# Mutating a minibinder against a DUF4082 domain-containing protein

The starting design is a 63-residue minibinder that lies along an exposed strand of its target, a DUF4082 domain-containing protein from Saprospirales.

Target sequence: MITRYPLYALLAALIVAFSSCDKDEEPKVEESPFFSFFEEPAITIDTTPVAATTWEYGFVFNPLVDGQITSLGLKLPVTGTFSVKLWNLDGGTPVILKEQQITSSSEHVPVFVDIPAVAVQKEAKLGITILANSFYRLEKQNAADFSYPRVLKNIRIVSFNEETNTSGLAVFPETANSTRVAPCVNVIFIAD

Starting design: MDPYEPKLLFIARKDQGQRVRIYFYADDDEPFTDAEIEELKQRVIDTYRAQGQSIEILEAIRL

This is the structural model for those sequences.
Amino acid sequence: MITRYPLYALLAALIVAFSSCDKDEEPKVEESPFFSFFEEPAITIDTTPVAATTWEYGFVFNPLVDGQITSLGLKLPVTGTFSVKLWNLDGGTPVILKEQQITSSSEHVPVFVDIPAVAVQKEAKLGITILANSFYRLEKQNAADFSYPRVLKNIRIVSFNEETNTSGLAVFPETANSTRVAPCVNVIFIAD
Amino acid sequence: MDPYEPKLLFIARKDQGQRVRIYFYADDDEPFTDAEIEELKQRVIDTYRAQGQSIEILEAIRL
Repeated sequence: MITRYPLYALLAALIVAFSSCDKDEEPKVEESPFFSFFEEPAITIDTTPVAATTWEYGFVFNPLVDGQITSLGLKLPVTGTFSVKLWNLDGGTPVILKEQQITSSSEHVPVFVDIPAVAVQKEAKLGITILANSFYRLEKQNAADFSYPRVLKNIRIVSFNEETNTSGLAVFPETANSTRVAPCVNVIFIAD
Repeated sequence: MDPYEPKLLFIARKDQGQRVRIYFYADDDEPFTDAEIEELKQRVIDTYRAQGQSIEILEAIRL
């Protein structure tokens, strides 16, 4: 009798844990869309290892499904340690969800750093930015616009945003630029 | 050249805690040699040390 109640509780917990741990154990699909701009046709790349001015720059994006951001990353033409920020932009004032210092270990070498997972809802307005005086800047031939929105699987890229930032204060760059992109920052997103 | 398709991945740990993934590209289709991998490991360690950080390469995975 007494053993029955603890056993049922254990079975219920085991069933819940078993159901929560999918038996198929498929690898989670990771999505990291922002470096895809390097694959655009008919682009020129202007590589600036050290600029005279520091910028905060990156992307506005939406997940198309609920999921989690599990890593933040960079790719820069210089070694050093840089602040990468994930933002919630749904309110009137941008809010930092995560700020991460990431070390660029070599030119043109992407680096991703695991973070405590950040749950994000479908259609949340998010930002991913880096504070740096270093970048790759891509332009299309004849100063054509990059097309937005740009959808890659479960991520909609809404715009590329940039502003000079000499203070070092965390300020989301509100200025969109459609004729230039600096795809030097990224996330890893996992759909639920 | 496809910058989305790296040829080598280091799985590492920074300062005995945070997990880091470092992706390396190659200009050609030749796989990285063992000697090249060891040279890249040392370059990464030296770069982090120059930033006042330590890093341990846990795995080197050819992609």

Every structure, gain, loss and neutral result here is computed, not measured.

The binder's second strand, Gln18 to Tyr25, forms backbone hydrogen bonds with target Pro110, Phe112 and Asp114, while its Arg21 makes salt bridges to target Glu30 and Asp114. Nearby, the binder's first helix and the following loop meet target Thr79 to Thr81, Thr103 and Ser105. Each design derives from the best so far, called the parent sequence.

## P3W+R19A

P3W+R19A ranks level with the parent sequence and is not kept. In a shifted pose, binder Trp3 reaches target Phe38, Lys75 and His108, where proline had no steady contact. Binder Ala19 retains the backbone hydrogen bond to target Asp114, which needs no long side chain.

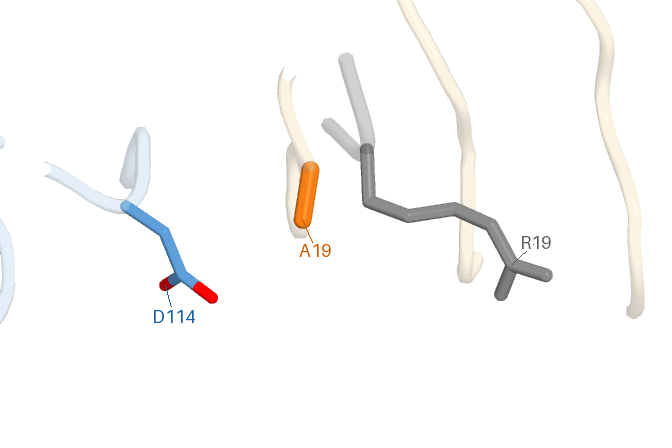
R19A beside target Asp114, with the old side chain gray, the new one orange and the target blue. Each close-up shows one of several predicted models, with close polar atoms joined by dashes; the text counts only contacts that most of the models share.

## D2E+Q51N

D2E+Q51N is computed to be neutral, so the parent sequence stands. Binder loop residue 2 no longer sits near the like-charged target Glu39. Binder Asn51, a shorter amide, still touches target Gly80 and Thr81, adding a hydrogen bond to the latter's backbone.

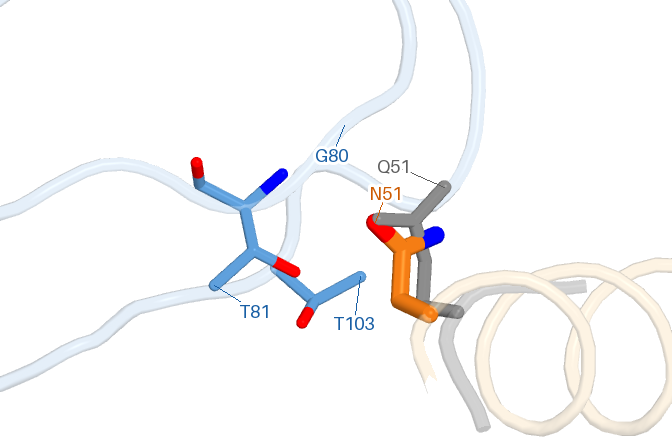
Q51N with target Gly80, Thr81 and Thr103.

## Y4D+Y23K+Q51L

Y4D+Y23K+Q51L is predicted to be severely damaging and is discarded. No reliable pose emerges. The binder gives up rings that rested on target Glu39, Pro110 and Phe112, and an amide that bonded to target Thr81; any of these losses could contribute.

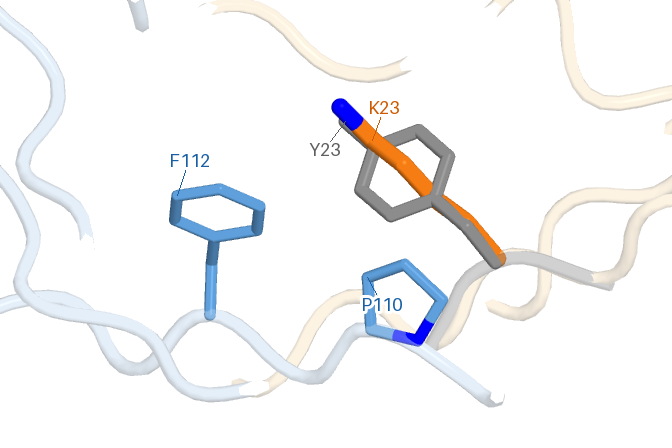
Y23K overlaid on the earlier pose, near target Pro110 and Phe112.

## D2H+Q51R

The D2H+Q51R design ranks worse and is dropped. Binder His2 has no lasting partner, while Arg51 preserves the hydrogen bond to target Thr81. However, the pose shifts and binder Thr47 leaves target Thr79, perhaps to accommodate the bulkier arginine.

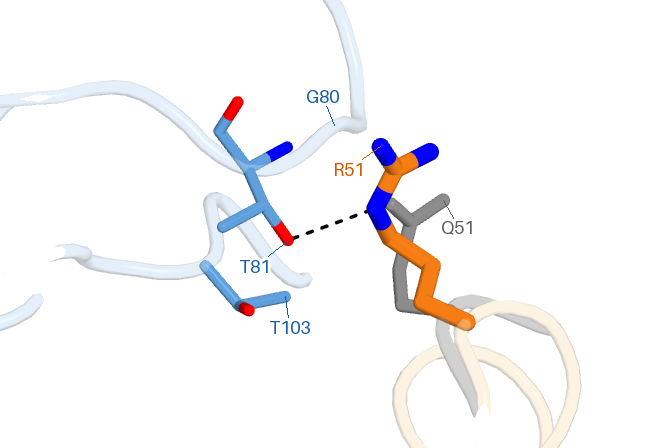
Q51R alongside target Gly80, Thr81 and Thr103.

## Y23F+Q53E

Y23F+Q53E is expected to enhance affinity and becomes the parent sequence. Binder Phe23 covers target Pro110 and Phe112 as tyrosine did, and binder Glu53 inherits the hydrogen bond to target Thr103. A carboxylate may accept that bond more strongly, but the unchanged contacts neither explain the gain nor single out one mutation.

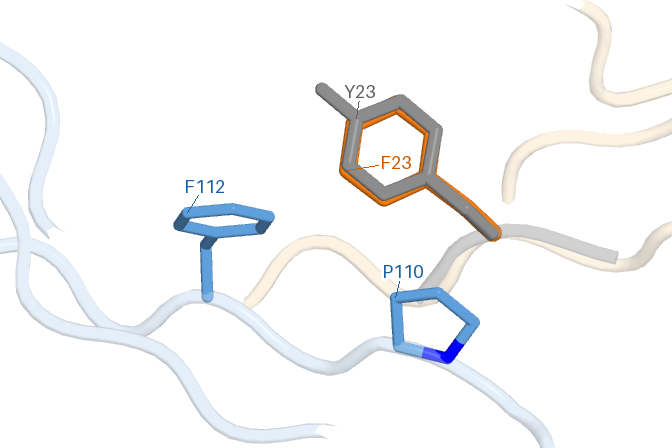
Y23F against target Pro110 and Phe112.

## P3R+D27N

P3R+D27N leaves the ranking essentially unchanged and is not adopted. Although the pose moves, neither binder loop position engages the target steadily, before or after.

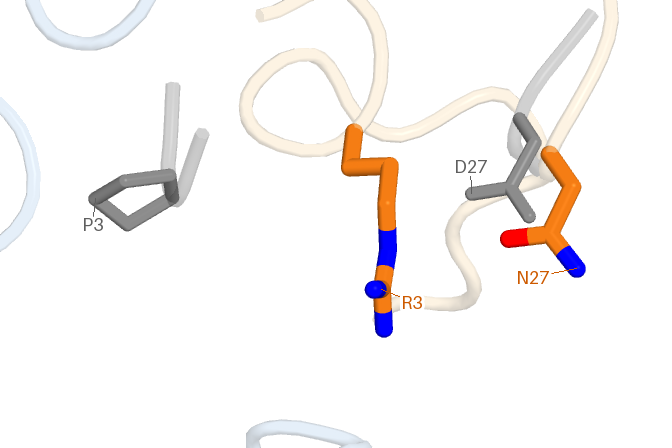
P3R+D27N, with the old binder overlaid on the new pose and no target residue close enough to draw.

## P3Y+F23Y+T47E

P3Y+F23Y+T47E is predicted to be tolerated, without replacing the parent sequence. As the pose shifts, binder Tyr3 meets target Glu39 and binder Tyr23 additionally reaches target Ile15. On the binder's helix, Glu47 lies against target Thr79 and Ser105, as threonine did.

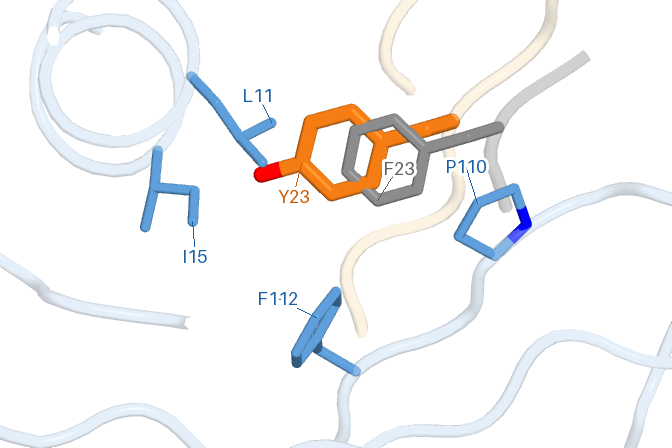
F23Y among target Leu11, Ile15, Pro110 and Phe112.

## R19E+E53D

R19E+E53D is computed to be strongly unfavorable and is rejected. Binder Glu19 keeps its backbone bond but brings negative charge beside target Asp114. Binder Asp53, one methylene shorter than glutamate, loses target Thr103. The pose shifts, separating binder Tyr48 and Gln51 from target Ser105 and Gly80, respectively. Repulsion, lost reach or both may be responsible.

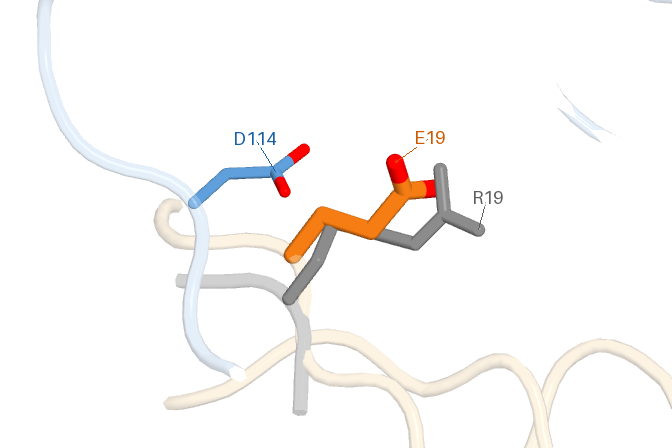
R19E next to target Asp114.

## D2Q+K14Q+Q51H

With D2Q+K14Q+Q51H, the ranking holds and the parent sequence stays. Binder residues 2 and 14 remain peripheral. Binder His51 touches target Gly80 but no longer bonds to Thr81, and in the altered pose binder Gln18 loses its hydrogen bonds to target Gln100 and Asp114. These bonds therefore seem dispensable here.

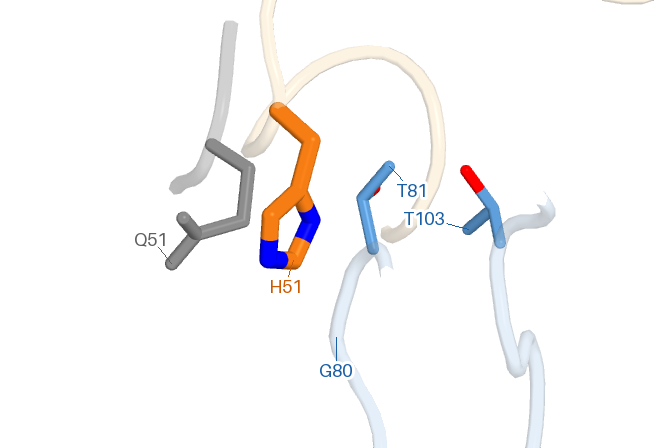
Q51H near target Gly80, Thr81 and Thr103.

## P3L+E5P+Y25P

P3L+E5P+Y25P ranks better and is carried forward as the parent sequence. In the new pose, binder Leu3 gains a hydrophobic contact with target Phe38. Binder Tyr25 had already lost steady contact, and its replacement only grazes target His108 and Val109; binder residue 5 stays unengaged. The leucine's packing or stiffening by the prolines might help, but their effects cannot be separated.

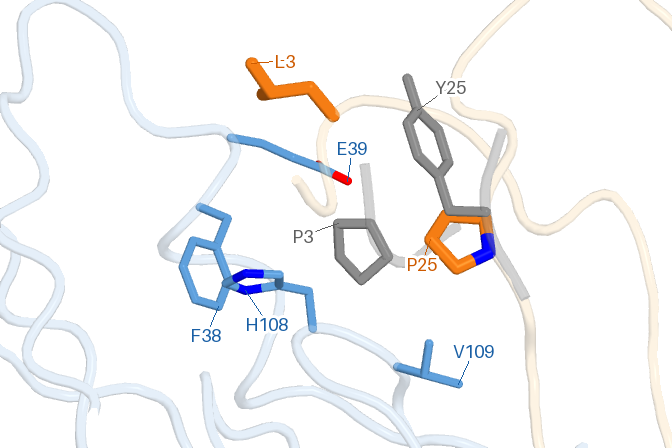
P3L and Y25P with target Phe38, Glu39, His108 and Val109, the old binder overlaid on the new pose.

## T47V+E53Q

No change in affinity is expected from T47V+E53Q, which is set aside. Binder Val47, shaped like threonine, still rests on target Ser105, and binder Gln53 is long enough to hydrogen-bond to target Thr103.

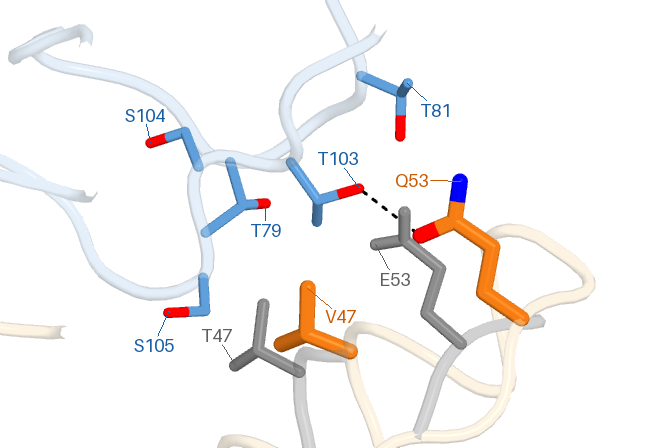
T47V+E53Q facing target Thr79, Thr81, Thr103, Ser104 and Ser105.

## R19A+I22P

R19A+I22P ranks far worse and is discarded. The binder cannot be placed with confidence. Previously, its Arg19 formed a salt bridge with target Asp114 and its Ile22 lay against target Val111. Because R19A was tolerated alongside P3W, proline is the likelier cause: it lacks a backbone NH and tends to distort strands.

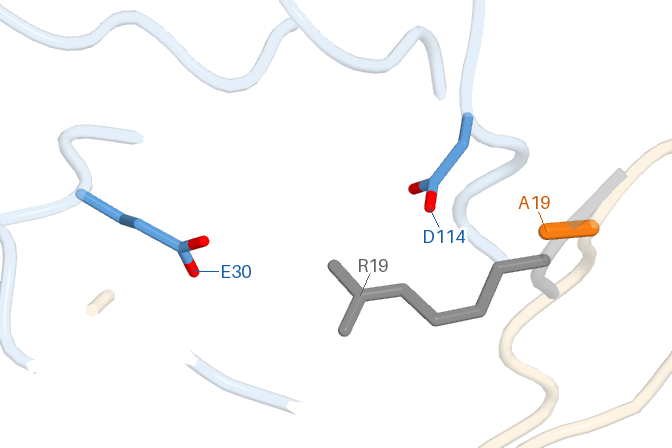
R19A with target Glu30 and Asp114.

## K14T+R43E+E53Q

The computed effect of K14T+R43E+E53Q is neutral, leaving the parent sequence in place. Binder Thr14 gives up glancing contacts with target Gln100 and Gln101, binder Glu43 brushes target Ser106, and binder Gln53 holds target Thr103. Elsewhere, contacts gained by binder Arg21, Thr47 and Gln51 accompany a hydrogen bond lost by Gln18.

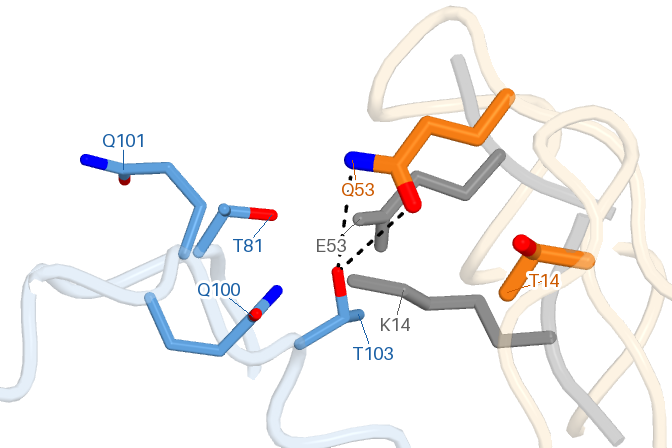
E53Q and K14T with target Thr81, Gln100, Gln101 and Thr103.

## D2S+A50S

D2S+A50S ranks about the same and is not retained. Binder residue 2 skims target Ser32 instead of Lys75, and helix residue 50 remains without a partner. Binder Gln51 adds a hydrogen bond to the backbone of target Thr81, without evident benefit.

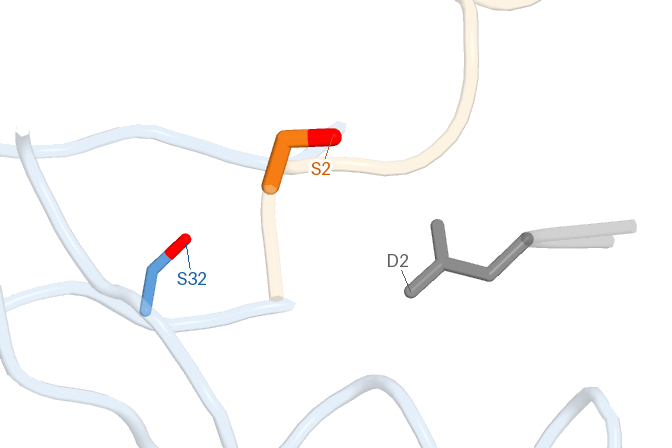
D2S near target Ser32, with the old binder overlaid on the new pose.

## D2S+T47V

D2S+T47V is predicted to be tolerated but brings no advantage, so the parent sequence remains. Like the residues they replace, binder Ser2 lightly meets target Lys75 and binder Val47 sits against target Ser105.

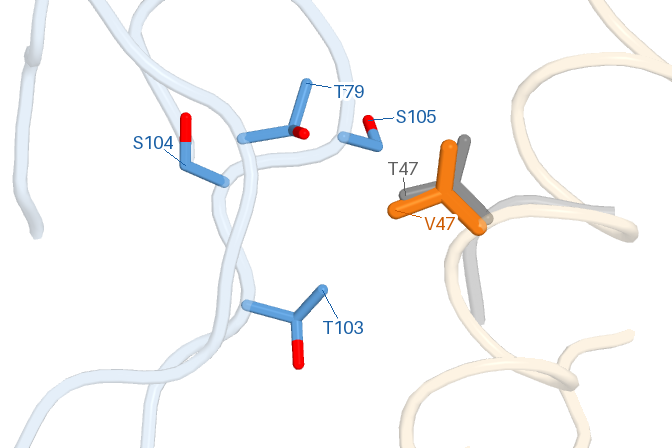
T47V beside target Thr79, Thr103, Ser104 and Ser105.

## What this target wants from a binder

The best design combines Y23F+Q53E with P3L+E5P+Y25P. It ranks better than the start, and its interface is predicted with confidence.

Final design: MDLYPPKLLFIARKDQGQRVRIFFPADDDEPFTDAEIEELKQRVIDTYRAQGESIEILEAIRL

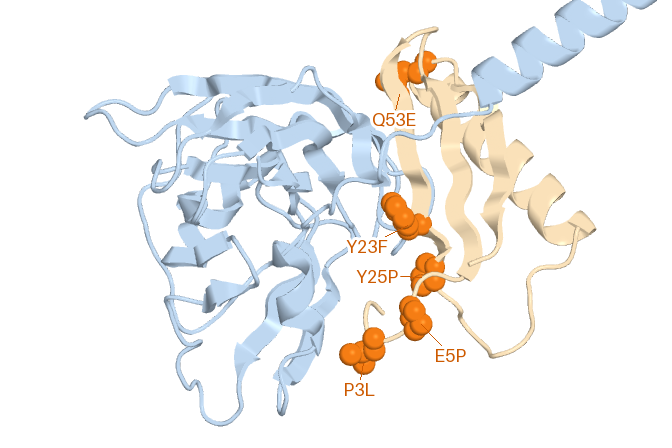
The final complex, with the target pale blue, the binder pale orange and side chains that differ from the start as orange spheres.

The predictions favor an intact binder strand paired with target Pro110 to Asp114. Hydrophobic binder residues Val20, Ile22 and Phe24 meet target Val113, Val111 and Val109, respectively. An aromatic ring at binder position 23 covers target Phe112, and binder Arg21 complements the acidic target Glu30 and Asp114.

Beside this strand, the favored binder places Tyr48 on target Thr103 and Ser105, a moderately sized polar residue 51 by target Gly80 and Thr81, and glutamate or glutamine at 53 within reach of target Thr103. Its Leu3 lies on target Phe38 and its Met1 on target Ile45, His108 and Tyr136. Binder positions 2, 3, 14 and 47 accept varied side chains.

Although each was tested only in combination, the predictions argue against proline at binder position 22, negative charge at 19, aspartate at 4 or 53, lysine at 23, and arginine or leucine at 51.